A phenylalanine in a loop, next to a cysteine, marks the site on Agaricomycetes glutathione peroxidase where this 94-residue minibinder is modelled to sit. The structures and binding effects described here, however plausible, are computed and not measured.

Target sequence: MAAKDLVESAIQENKVTVFSKSFCPYCKAAKSLFATNFPDVKLTVYELDQRDDGGDIQSYLAEKTGQRTVPNIFINQKHIGGNDSVQALHKKGELATLVA

Starting binder: SNLSLKKRIKIIIEKEFKELLKLLKKKGILSEEMEKGLKKEKDKIIKKLEKAKEKDKEELKKTIDNMRNLPAPIPGIPMPPHLIKKLFKMVDNN

Predicted starting complex, target first:
Amino acid sequence: MAAKDLVESAIQENKVTVFSKSFCPYCKAAKSLFATNFPDVKLTVYELDQRDDGGDIQSYLAEKTGQRTVPNIFINQKHIGGNDSVQALHKKGELATLVA
Amino acid sequence: SNLSLKKRIKIIIEKEFKELLKLLKKKGILSEEMEKGLKKEKDKIIKKLEKAKEKDKEELKKTIDNMRNLPAPIPGIPMPPHLIKKLFKMVDNN
């Protein structure tokens, strides 16, 4: 259960965890949103395309959350969703509350 | 046919990957970086398939299931709904 242990530990131990692929424009957009608007918030990023276990992690995330797509974002141990989800929360001002 | 199970599966994966790239190109969202990244992801699946034992149906099915990850960087681009089931049936019947 290496992928399960990695995912659960990452989510538990970090305020913001982003499961990502480095070549994905939606992943780049989500990371840029956090970097630009919340530069003091630590962003813990797993680039699944750069890991040998990336496929196993992605499959576990799909099982856990129902979401296979990247970016796959967790804040305060809660599954937030993808880029569209964090962009929408930010537009409403709610993302600032979550990362506070 | 006279092709091994893994070779038949590989041909299908390569064909479906080419169709994915054609779709992304048609939608205007296939950059050179994205194409290279997707090819690397597909090659990881092919590598796992080539290492899998043909008798290990669970390992073959797990490798086939990873094809679901290929379109996943793009919301709303589905894996063809019956492809995975068809491939699982090929594994079960051999």

The binder faces the site with helix 2, helix 3 and the loop that follows. Each mutant is built on, and compared with, the best design so far, called the working design.

The first mutation, p.Leu38Glu, replaces a helix 2 leucine that rests against target Phe23. On the matter of this exchange, predicted binding suffers badly. The binder no longer has a reliable placement, probably because a carboxylate is a poor partner for a nonpolar ring. Leu38 stays.

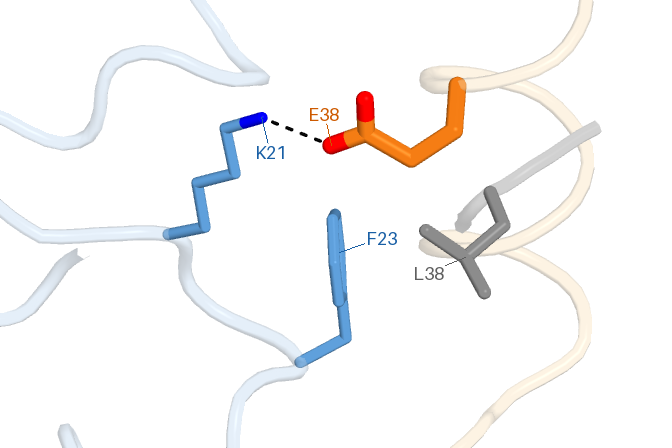
The p.Leu38Glu site, with the old side chain in gray, the new one in orange, and target Lys21 and Phe23 in blue. Dashes in these pictures mark polar contacts in a single prediction; only those that persist from model to model count as bonds in the text.

One mutant combines p.Lys7Glu in helix 1 with p.Pro73Phe in the loop. Lys7 has no lasting target contact, while Pro73 touches target Phe23, Cys24 and Val70. Should both be adopted, the target is expected to be held more tightly. Glu7 stays off the interface, and Phe73 meets target Phe23 and Cys24 but not Val70. Aromatic packing is a plausible cause, though the two effects cannot be separated. Both enter the working design.

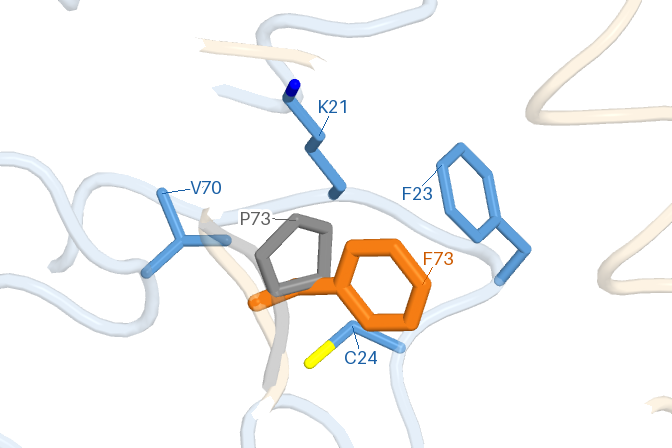
The p.Pro73Phe site with target Lys21, Phe23, Cys24 and Val70.

In helix 2, p.Lys44Glu replaces a lysine that hydrogen-bonds to the backbone of target Asp49 and Arg51. Introduced into the binder, it compromises predicted affinity. Glu44 loses those bonds and lies near target Asp52, where repulsion likely adds to the cost, although binder Met34 gains contact with target Phe23. Lys44 is kept.

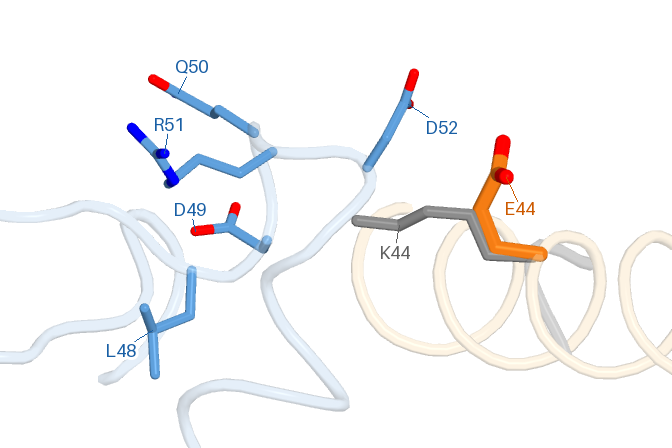
The p.Lys44Glu site with target residues Leu48 through Asp52.

With p.Phe73Tyr, a hydroxyl is added to the ring lying against target Phe23 and Cys24. Put simply, this binder is predicted to stick less tightly. Tyr73 leaves both partners and only grazes target Thr69, suggesting that a polar tip fits poorly here. Phe73 remains.

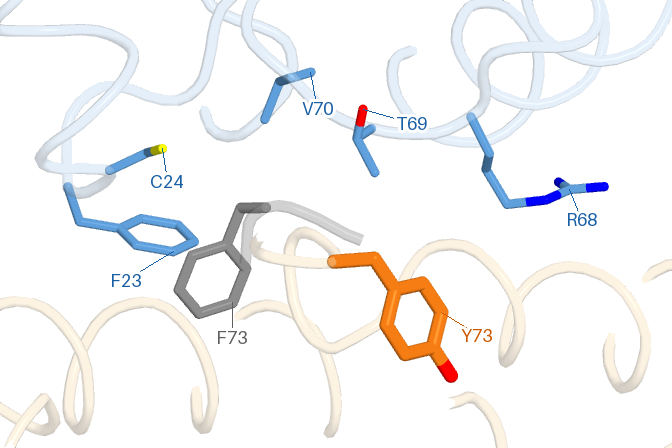
The p.Phe73Tyr site with target Phe23, Cys24 and Thr69.

Consider p.Asp65Asn, which neutralizes a helix 3 residue in marginal contact with target Ser59 and Arg68. It leaves computed binding about the same. Asn65 brushes the same pair, so the charge seems to matter little in this setting. Binder Asn66 gains a hydrogen bond to target Asp56, but the working design keeps Asp65.

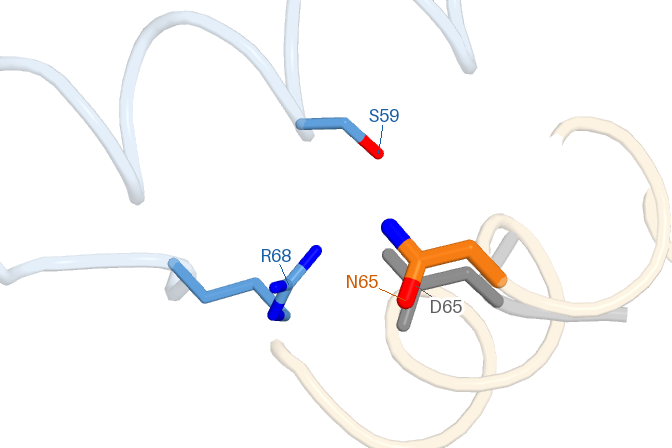
The p.Asp65Asn site with target Ser59 and Arg68.

The mutation p.Glu41Pro alters a helix 2 glutamate that lies against target Lys21, Phe23 and Asp49 and forms a salt bridge with that lysine. As for predicted binding, it suffers severely. Pro41 holds none of these contacts, and binder Lys44 loses its bond to target Asp49. Proline, lacking a backbone NH, may also distort the helix. Glu41 stays.

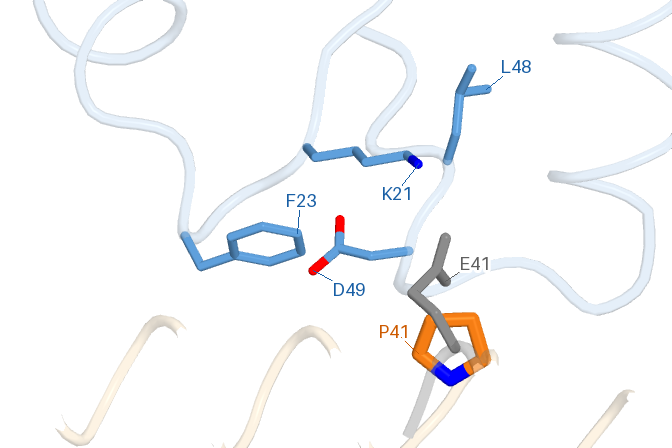
The p.Glu41Pro site with target Lys21, Phe23, Leu48 and Asp49.

In p.Leu38Tyr, an aromatic ring replaces the leucine beside target Phe23. Should it be adopted, the modelled hold on the target weakens. Tyr38 still reaches that phenylalanine, but binder Asn66 and Ala72 lose contact with target Ser59 and Thr69, respectively. The extra bulk may shift the binder. Leu38 is retained.

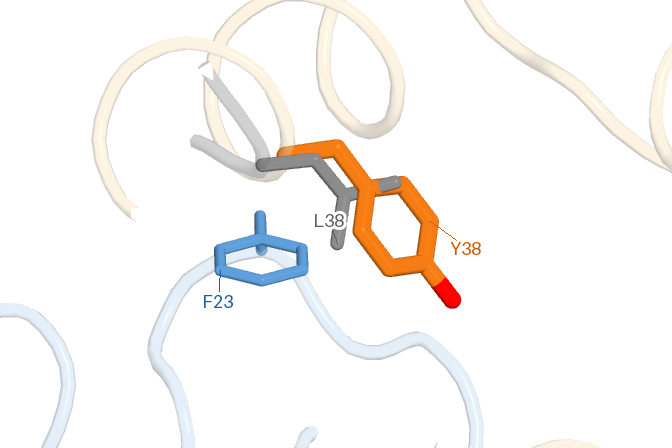
The p.Leu38Tyr site with target Phe23.

The pair p.Leu38Val and p.Phe73Asn changes two residues that touch target Phe23, the second also touching Cys24. Introduced together, they lower predicted affinity. Both still meet target Phe23, and Asn73 hydrogen-bonds to target Lys21, but the Cys24 contact and hydrogen bonds elsewhere disappear. Smaller side chains probably cover this patch less well, though neither can be blamed alone. Neither is kept.

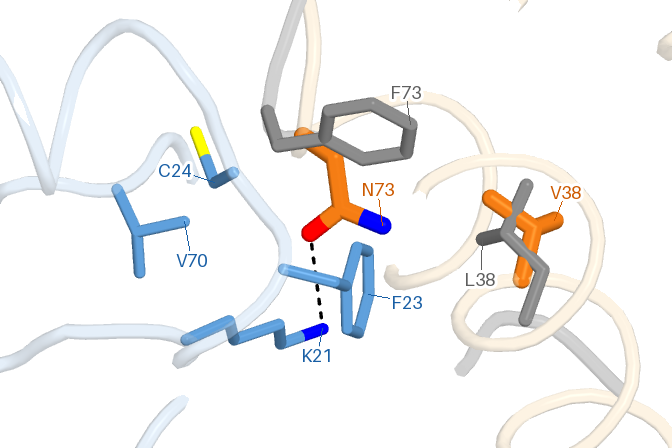
The p.Leu38Val and p.Phe73Asn sites with target Lys21, Phe23, Cys24 and Val70.

With p.Glu41Ala, the side chain spanning target Lys21, Phe23 and Asp49 shrinks to a methyl group. In short, the binder is expected to stick less tightly. Ala41 makes no stable contact. Since alanine suits helices, the missing salt bridge and packing are the likely cause. Glu41 remains.

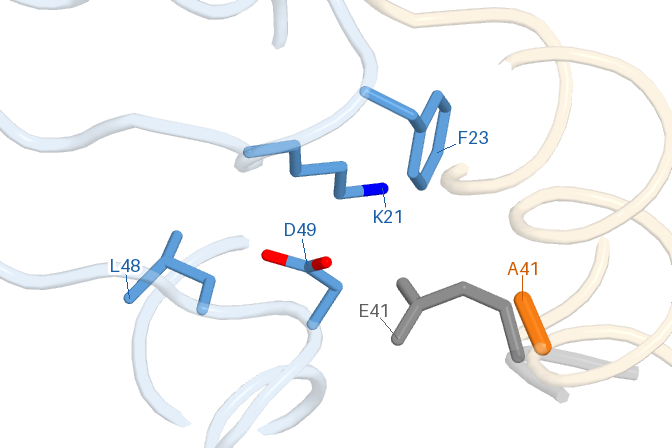
The p.Glu41Ala site with target Lys21, Phe23, Leu48 and Asp49.

Take p.Glu41Asp together with p.Asn69Trp. The first shortens that same glutamate; the second replaces a helix 3 asparagine that touches target Gln58 and hydrogen-bonds with target Lys21, Gly55 and Arg68. The combination hurts predicted binding. Asp41 keeps the salt bridge but loses the packing. Trp69 spreads over target Gly55, Gln58, Ser59 and Arg68, trading the Arg68 hydrogen bond for one to Ser59. Either shorter reach or added bulk could be responsible, and both mutations are dropped.

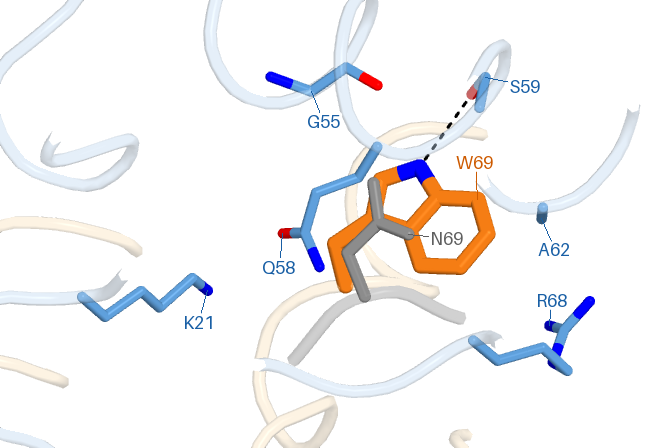
The p.Asn69Trp site with target Lys21, Gly55, Gln58, Ser59 and Arg68.

In the loop, p.Pro75Ala replaces a proline resting on target Tyr26. On the matter of this mutation, computed binding suffers. Ala75 has no persistent contact, so the loss of ring-against-ring packing, and perhaps of loop rigidity, is a reasonable explanation. Pro75 stays.

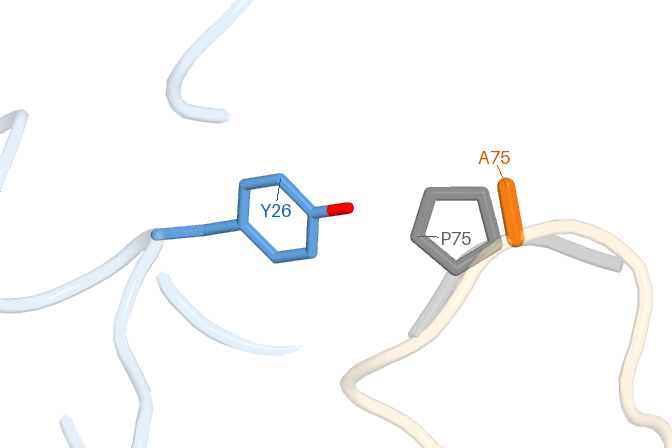
The p.Pro75Ala site with target Tyr26.

Nearby, p.Ala72Asp changes an alanine that nestles against target Arg68 and Thr69 while its backbone hydrogen-bonds to target Gln58 and Val70. Should it be adopted, the target is predicted to be held far more weakly. Asp72 keeps the Val70 bond and forms a salt bridge with target Lys21, yet leaves Arg68 and Thr69. The space may be too tight to bury a carboxylate, even a paired one. Ala72 is kept.

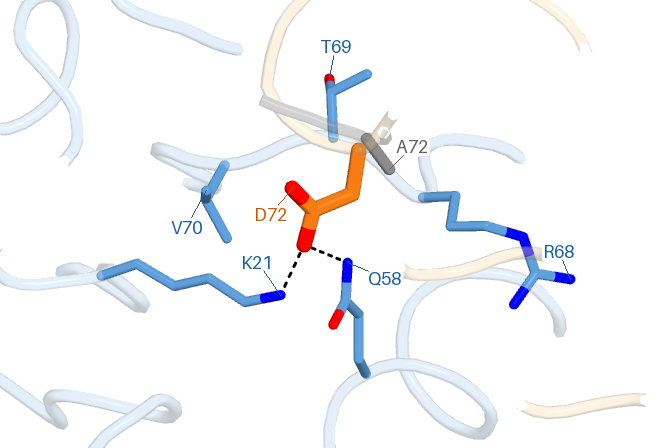
The p.Ala72Asp site with target Lys21, Gln58, Arg68, Thr69 and Val70.

In helix 3, p.Lys62Arg replaces the salt-bridge partner of target Asp56. Introduced into the binder, it roughly conserves predicted affinity. Arg62 has no consistent target contact, which suggests that the bridge contributes little. The working design retains Lys62.

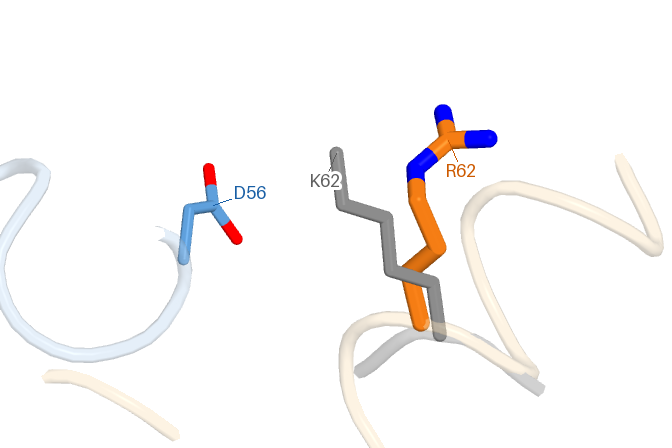
The p.Lys62Arg site with target Asp56.

One helical turn along, p.Asn66His alters a residue that touches target Gly55 and hydrogen-bonds to target Ser59. Put simply, this binder is modelled to stick more tightly. His66 lies against target Gly55 and Asp56 and hydrogen-bonds to the latter. Its ring may offer a broader surface while still donating a hydrogen bond. His66 joins the working design.

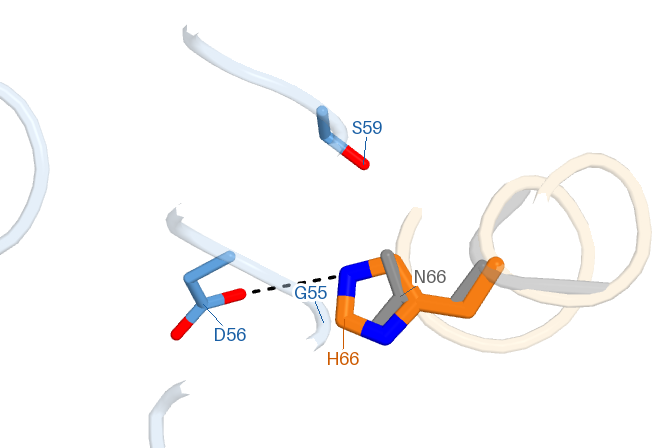
The p.Asn66His site with target Gly55, Asp56 and Ser59.

Consider p.Asp65Gly with p.Ala72Glu. Asp65 now forms a salt bridge with target Arg68, while Ala72 touches target Arg68 and Thr69 and bonds to the Val70 backbone. The pair greatly hurts predicted binding. Gly65 loses the bridge, and Glu72 pairs with target Lys21 but gives up Thr69 and Val70. This resembles the crowding suspected for Asp72, although glycine may also loosen helix 3. Neither is carried forward.

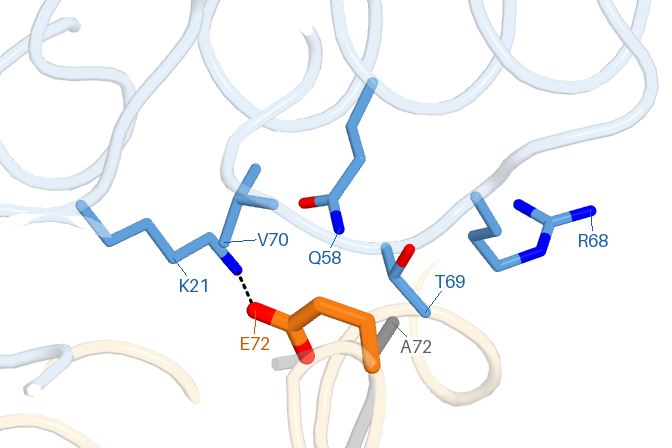
The p.Ala72Glu site with target Lys21, Gln58, Arg68, Thr69 and Val70.

The mutation p.Pro78Glu replaces a loop proline with no regular target contact. As for computed binding, it improves. Glu78 also stays clear of the target, so its own contacts do not explain the gain. Binder Asp65 acquires a hydrogen bond to target Ser59, possibly an indirect effect. Glu78 is adopted.

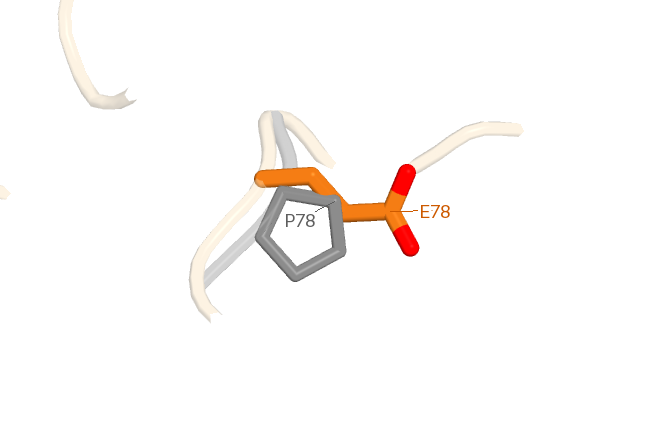
The p.Pro78Glu site, with no target residue near enough to be drawn.

The best design overall carries p.Lys7Glu, p.Asn66His, p.Pro73Phe and p.Pro78Glu. It is predicted to bind far better than the starting binder, with a confidently modelled interface.

Final binder: SNLSLKERIKIIIEKEFKELLKLLKKKGILSEEMEKGLKKEKDKIIKKLEKAKEKDKEELKKTIDHMRNLPAFIPGIEMPPHLIKKLFKMVDNN

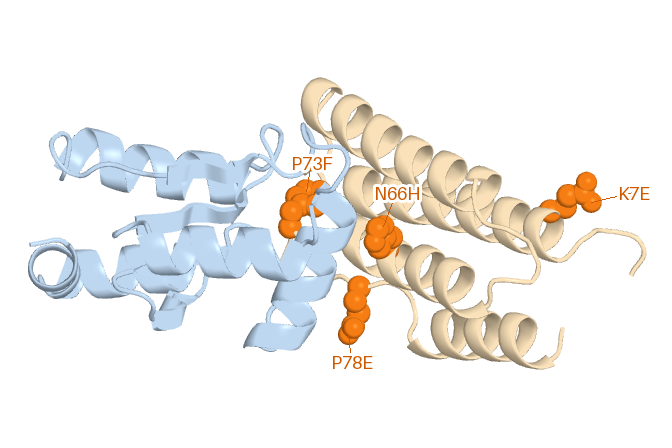
The final complex, with the target in pale blue, the binder in pale orange, and side chains that differ from the start as orange spheres.

The predictions favor a binder that surrounds target Phe23 with nonpolar side chains of suitable size, here Leu38 and Phe73, and sets Pro75 against target Tyr26. In helix 2, they favor Glu41, long enough both to pack and to pair with target Lys21, and Lys44 as a donor to the target backbone. Binder position 72 does best as a small alanine, its backbone bonded to target Val70. In helix 3, His66 and Asn69 supply hydrogen bonds around target Gly55 and Asp56, while positions 62 and 65 tolerate conservative changes.

They disfavor acidic side chains at binder positions 38, 44 and 72, tyrosine at 38 or 73, proline or alanine at 41, and alanine at 75. A new salt bridge is not expected to help if it displaces the close packing already in place.